The binder covers a mostly helical, largely nonpolar surface of its target, a carboxymuconolactone decarboxylase family protein from Methanomicrobiaceae. Alanines and larger aliphatic side chains line this patch, and an adjoining loop presents a serine, an arginine and a phenylalanine.

Target sequence: MTNDTASRSRFTDEVKELVAIGAAVAGNCEKCFEHHYQKAKSLGVSHEDMLKAATLGKAIKEMPAKAVSSLVRDRLVADAPMSTSDLPQDSVLINGIPGNREADETRDE

The starting design, a 77-residue minibinder: DEEDEEEMFEQALEIALDIAEEILEEDEDGDGSKEDLIRLAIKATVVAKDAVFRDGIPSKDDIKEKVKEGLKIIKKS

Predicted complex (target, then binder):
């Protein structure tokens, strides 16, 4: 390989498996994830890198949902008066009251 | 019964990696960090997998066009 094309081959085997891991997460394919996780492990890819790739895949799969949520807000919330007790929007954090359960009490069960 | 999903995934992945390399070459992605490469290729794979589900065995050129369109929203911002 002449390599005169410069550094075009940034997709080493390790990077390809990271892409596969992220794509498996984005596509909700457990078998694909497990298969490529094992291959990435055999190549020596760190768990930190695998987790980063999986996180990217999760973010990518959530983009369509965020786009639809924005449409919902634009069509259904923008016309509604927001002045109905919209003091701090913390009420939208029902499941995660500020504080985020720092003290995980359920864990002691 | 056929492992169609896994086979389609592997096909989509191969196509997406080719497309991602081409996009990086056309675009002077001087800031093509490892994370940016992976993000681009993951998106390409998602688009390719979706196209394979719809069209069966789509050509790489058709998938490449769809990927480039989907990525323009990200690149231009």

All structures and binding effects here are a prediction model's presumably reasonable guesses, not measurements. Each mutant edits the parent, the best binder so far.

## Mutant 1

What follows from changing glutamate 3 to valine, phenylalanine 9 to leucine and valine 46 to alanine?

Prediction: The mutant scores far below the parent, and no reliable complex emerges. In the parent, Phe9 lies against target Ala20, Ala23, Ala24 and Cys32, while Glu3 and Val46 make little or no contact. Losing the ring is a plausible cause, though not an isolated one.

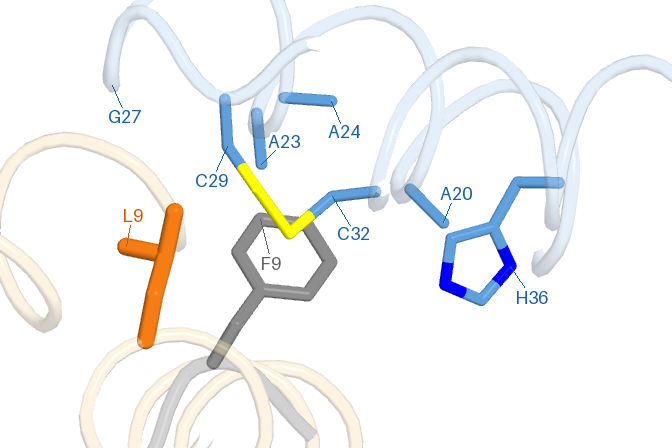
Phenylalanine 9 to leucine near target Ala20, Ala23 and Cys32, with the old side chain gray, the new orange and target residues blue. Only one of the repeated predictions is pictured each time, with dashes for its possible hydrogen bonds; the text counts only contacts that most of the models share.

## Mutant 2

How about lysine 43 to arginine, valine 47 to methionine and aspartate 62 to glutamine?

Prediction: Computed affinity is about level, so the parent stays. Either long, basic side chain at 43 rests on target Ile60, and the other two positions make no lasting contact.

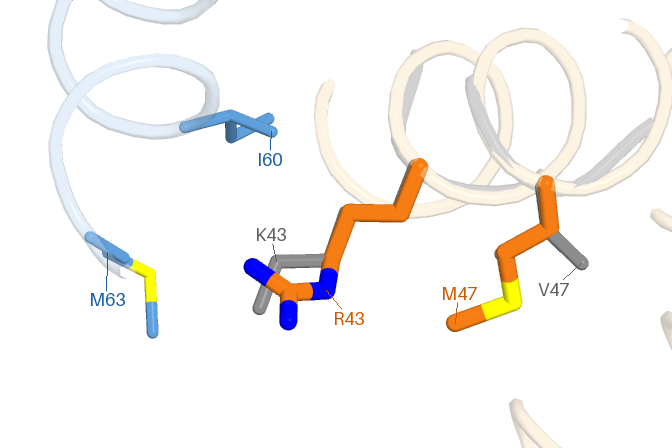
Lysine 43 to arginine and valine 47 to methionine, with target Ile60 and Met63.

## Mutant 3

What of alanine 20 to glycine, lysine 43 to arginine and valine 46 to leucine?

Prediction: The mutant roughly ties with the parent and is set aside. Binder Gly20 only grazes target Phe11, while Leu46 settles against target Ala26, so a small loss may offset a small gain.

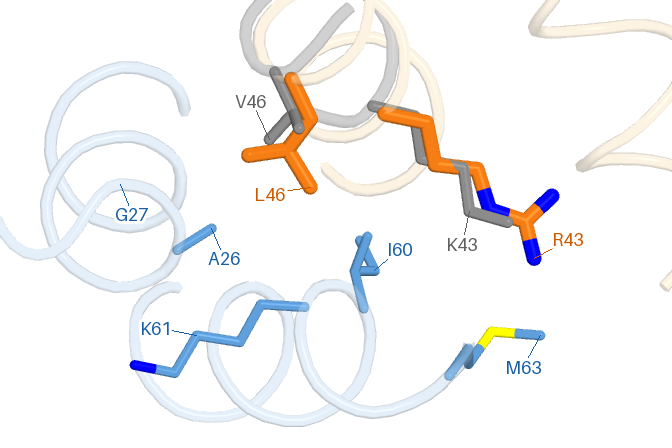
Valine 46 to leucine and lysine 43 to arginine, with target Ala26 and Ile60.

## Mutant 4

Where do glutamate 21 to aspartate, leucine 37 to valine and arginine 39 to tyrosine lead?

Prediction: This is a better predicted binder and becomes the parent. The shorter Asp21 keeps contact with target Phe11 and adds a hydrogen bond to target Ser9. Tyr39 covers target Leu56 and Ile60, a nonpolar pair that arginine only brushes, and Val37 preserves leucine's contacts. Either the new bond or the ring could explain the gain.

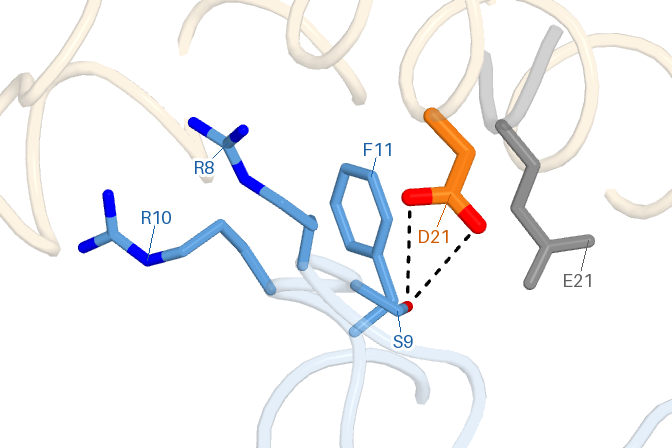
Glutamate 21 to aspartate, with target Ser9 and Phe11.

## Mutant 5

What happens with glutamate 2 to aspartate, leucine 13 to isoleucine, leucine 24 to lysine and isoleucine 42 to valine?

Prediction: Modelled affinity is far lower, and the binder cannot be placed with confidence. The parent's Ile42 sits among target Val19, Gly22, Leu56 and Ile60, and its Leu24 meets target Arg10 and Phe11. Shrinking the former may leave a gap, while lysine at the latter may repel the arginine.

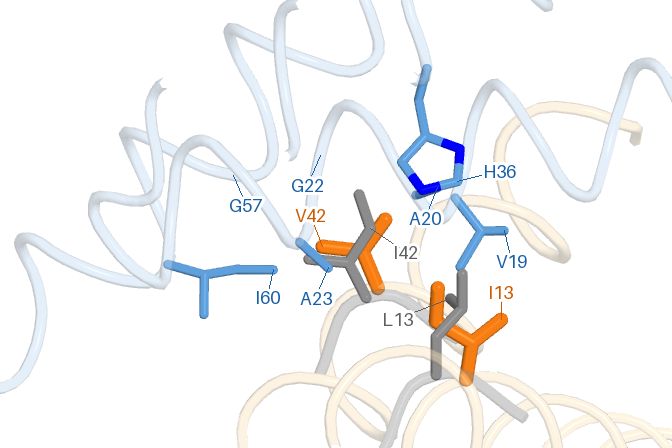
Isoleucine 42 to valine and leucine 13 to isoleucine, with target Val19, Ala20 and Ile60.

## Mutant 6

And glutamate 10 to tyrosine, glycine 32 to arginine, valine 37 to aspartate and lysine 49 to glutamate?

Prediction: The mutant heavily underperforms in silico. Asp37 forms a salt bridge with target Arg10, but binder Arg32 brings a like charge close to that residue. Tyr10 also loses glutamate's hydrogen bond to target His36. The costs apparently outweigh any benefit from charge pairing.

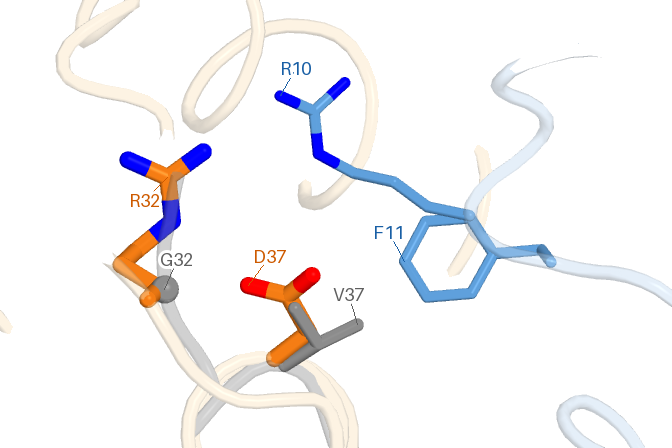
Valine 37 to aspartate and glycine 32 to arginine, with target Arg10 and Phe11.

## Mutant 7

How do phenylalanine 9 to valine, leucine 13 to glutamine and lysine 49 to arginine fare?

Prediction: They give a poorer predicted binder. Gln13 still meets target Ala20, but Val9 seems too short to reach the alanine patch. Hydrogen bonds to target His36 and Ser9 disappear as well.

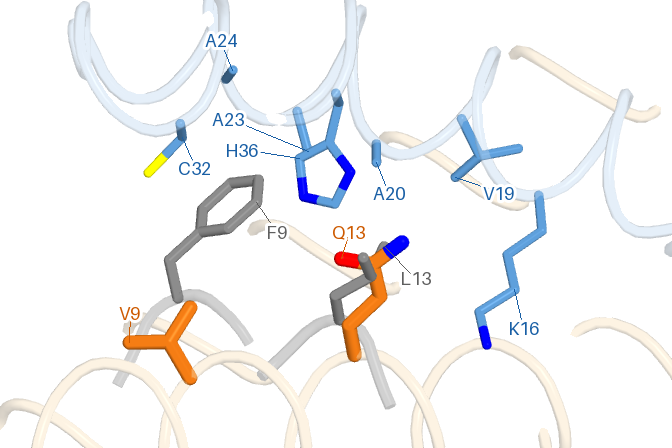
Phenylalanine 9 to valine and leucine 13 to glutamine, with target Ala20, Ala23 and Ala24.

## Mutant 8

What comes of phenylalanine 9 to leucine, glutamate 10 to arginine, leucine 13 to phenylalanine and aspartate 21 to glutamate?

Prediction: The design scores far below the parent. Leu9 touches target Cys29 and Cys32 but leaves the alanines, and binder positions 10 and 21 lose their hydrogen bonds. The new ring at 13 reaches target Val19 and Ala20, evidently without compensating.

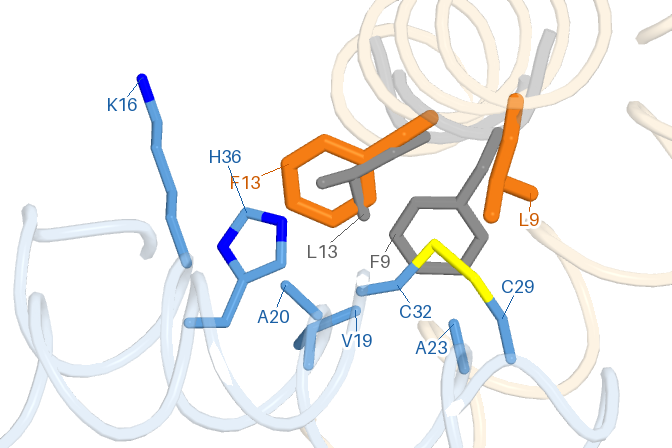
Phenylalanine 9 to leucine and leucine 13 to phenylalanine, with target Val19, Ala20 and Cys32.

## Mutant 9

What about leucine 17 to tyrosine, isoleucine 38 to phenylalanine, tyrosine 39 to tryptophan and lysine 43 to tyrosine?

Prediction: Expected affinity is much lower. Trp39 and Tyr43 reach target Met63, and Tyr17 hydrogen bonds to the backbone of target Lys16. However, positions 38 and 39 both let go of target Leu56, and binder Gly32 releases target Arg10. The added bulk may disturb the fit.

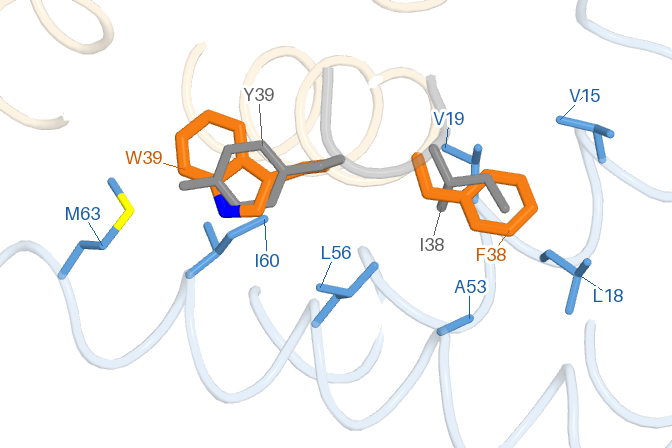
Isoleucine 38 to phenylalanine and tyrosine 39 to tryptophan, with target Val19, Leu56 and Met63.

## Mutant 10

What is the effect of glutamate 6 to aspartate, leucine 17 to phenylalanine and isoleucine 38 to valine?

Prediction: This is a much poorer predicted binder. The shorter Asp6 and Val38 lose target Lys31 and Leu18, respectively. Phe17 keeps leucine's partners, but binder Leu24 comes off target Phe11, perhaps displaced by the ring.

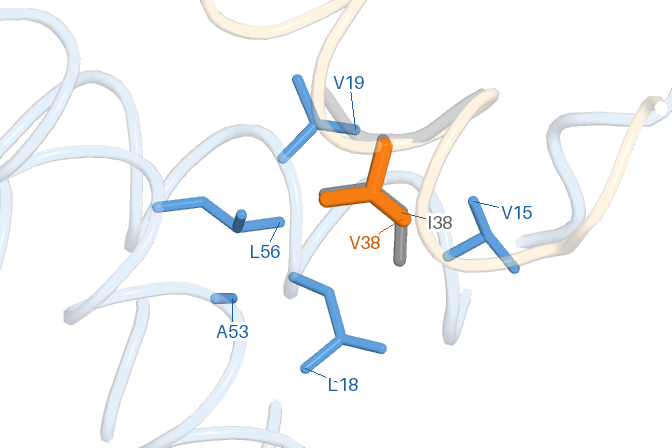
Isoleucine 38 to valine, with target Leu18, Val19 and Leu56.

## Mutant 11

How does the binder take phenylalanine 9 to tyrosine, leucine 17 to tyrosine, glutamate 35 to valine and isoleucine 38 to leucine?

Prediction: It underperforms in silico by a wide margin. Both tyrosines hydrogen bond to the target's backbone, yet Tyr17 loses target Phe11, and positions 35 and 38 draw away from target Leu56. New polar bonds seem a poor trade for this nonpolar packing.

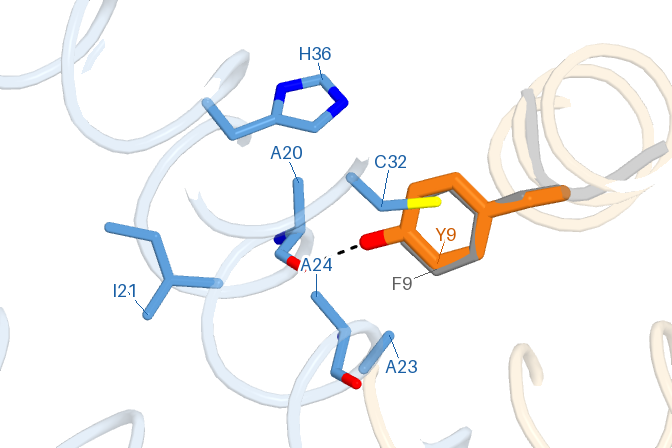
Phenylalanine 9 to tyrosine, with target Ala20, Ala24 and Cys32.

## Mutant 12

What results from leucine 17 to alanine, glycine 32 to lysine, valine 37 to isoleucine and tyrosine 39 to leucine?

Prediction: The mutant scores below the parent. Leu39 retains tyrosine's partners, but Ala17 gives up target Lys16 and Val19, and positions 32 and 37 both lose target Arg10. The sparser interface probably explains the drop.

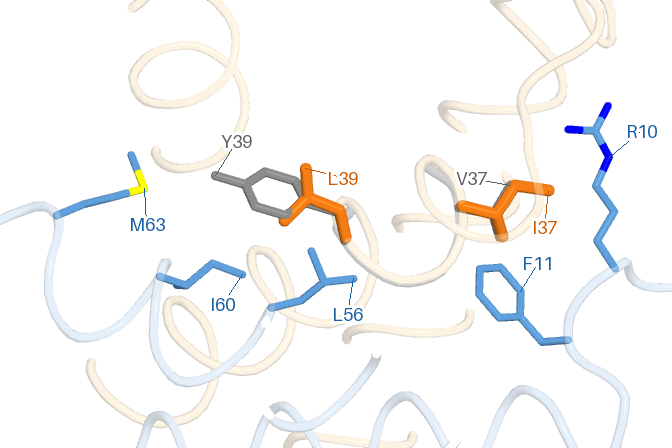
Tyrosine 39 to leucine and valine 37 to isoleucine, with target Arg10, Phe11 and Leu56.

## Mutant 13

What of glutamate 6 to phenylalanine, glutamate 14 to glycine, aspartate 27 to leucine and alanine 41 to glycine?

Prediction: The mutant outperforms the parent in silico and replaces it. Position 6 trades target Lys31 for Cys32 and His35, whose sulfur and ring suit an aromatic partner, and the binder's Gly30 backbone gains a hydrogen bond to target Arg10. Gly14 and Leu27 make no lasting contact, while Gly41 loosens against target Phe11 and Val19. Phe6 may contribute, but its effect is not isolated.

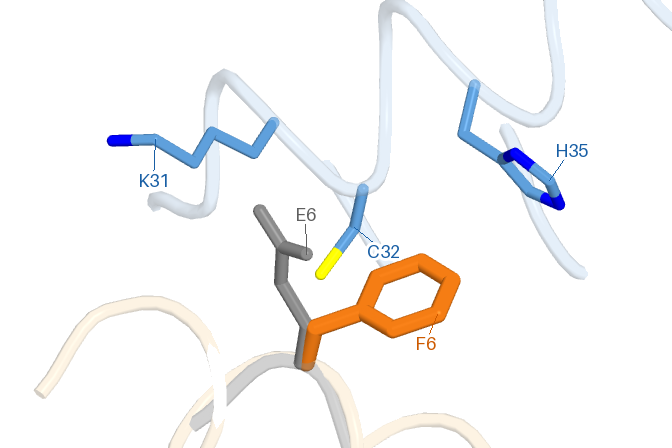
Glutamate 6 to phenylalanine, with target Lys31, Cys32 and His35.

## Mutant 14

And glutamate 35 to aspartate, valine 46 to proline and lysine 49 to proline?

Prediction: Computed affinity is lower. Asp35 exchanges contact with target Leu56 for a salt bridge to target Lys52, and Pro49 lacks lysine's hydrogen bond to the backbone of target Gly27. Prolines may also distort the binder's second helix.

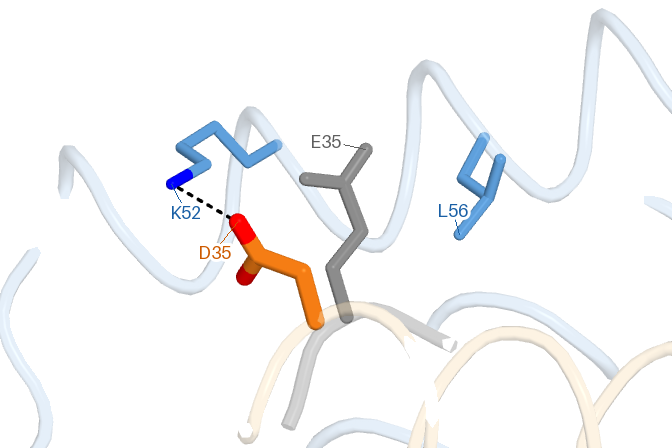
Glutamate 35 to aspartate, with target Lys52 and Leu56.

## Mutant 15

Where do phenylalanine 6 to glutamine, aspartate 21 to glutamate, valine 37 to aspartate and lysine 49 to aspartate leave the design?

Prediction: It is a poorer predicted binder. Gln6 loses target His35 and Asp49 loses target Gly27, while Glu21 keeps aspartate's contacts. Asp37 again pairs with target Arg10 but abandons target Phe11, suggesting that this position prefers a nonpolar side chain.

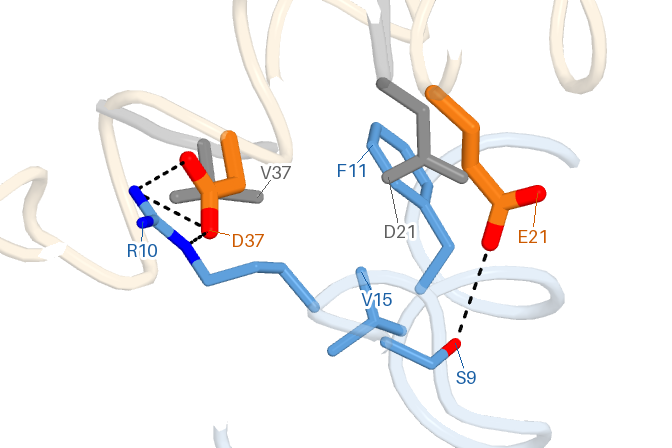
Valine 37 to aspartate and aspartate 21 to glutamate, with target Ser9, Arg10 and Phe11.

## Mutant 16

What happens with glycine 32 to alanine, isoleucine 57 to serine and isoleucine 73 to alanine?

Prediction: The mutant scores about even with the parent, which stays. Ala32 keeps the hydrogen bond to target Arg10, made through the binder's backbone, and the other two positions have no stable contact.

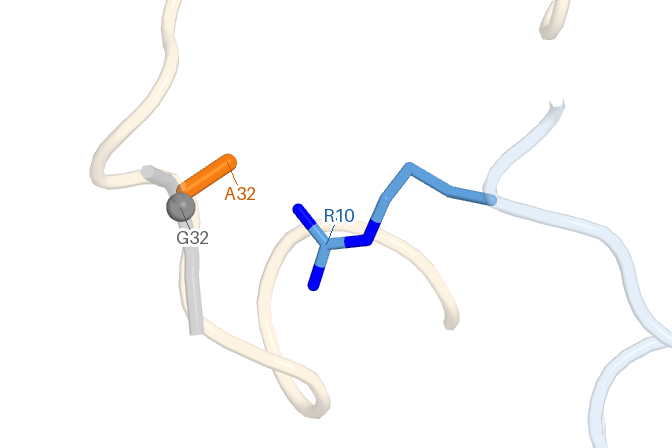
Glycine 32 to alanine, with target Arg10.

## What the target wants

The best design overall is mutant 13, which also carries the edits of mutant 4: DEEDEFEMFEQALGIALDIADEILEELEDGDGSKEDVIYLGIKATVVAKDAVFRDGIPSKDDIKEKVKEGLKIIKKS

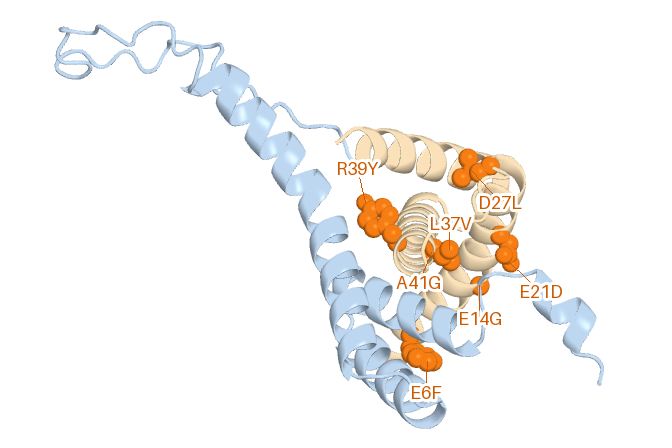
The final complex, with the target pale blue, the binder pale orange and side chains that differ from the start as orange spheres.

Since edits come in groups, preferences at single positions are inferences. On the binder's first helix, the predictions favor phenylalanine at 9 over the target's alanines, phenylalanine at 6 beside target His35, and leucine at 17 and 24 around target Phe11. Glu10 and Asp21 supply hydrogen bonds to target His36 and Ser9.

On the second helix, they favor valine at 37 against target Phe11, with isoleucine at 38 and 42 and tyrosine at 39 covering the patch around target Val19, Leu56 and Ile60. Lysine at 49 reaches the backbone of target Gly27, and a small loop residue at 32 preserves the bond to target Arg10.

The predictions argue against smaller side chains at 9, aromatics at 17, positive charge near target Arg10, aspartate at 37 and proline in the second helix. Designs that gain salt bridges or hydrogen bonds while giving up central nonpolar contacts repeatedly have lower predicted affinity.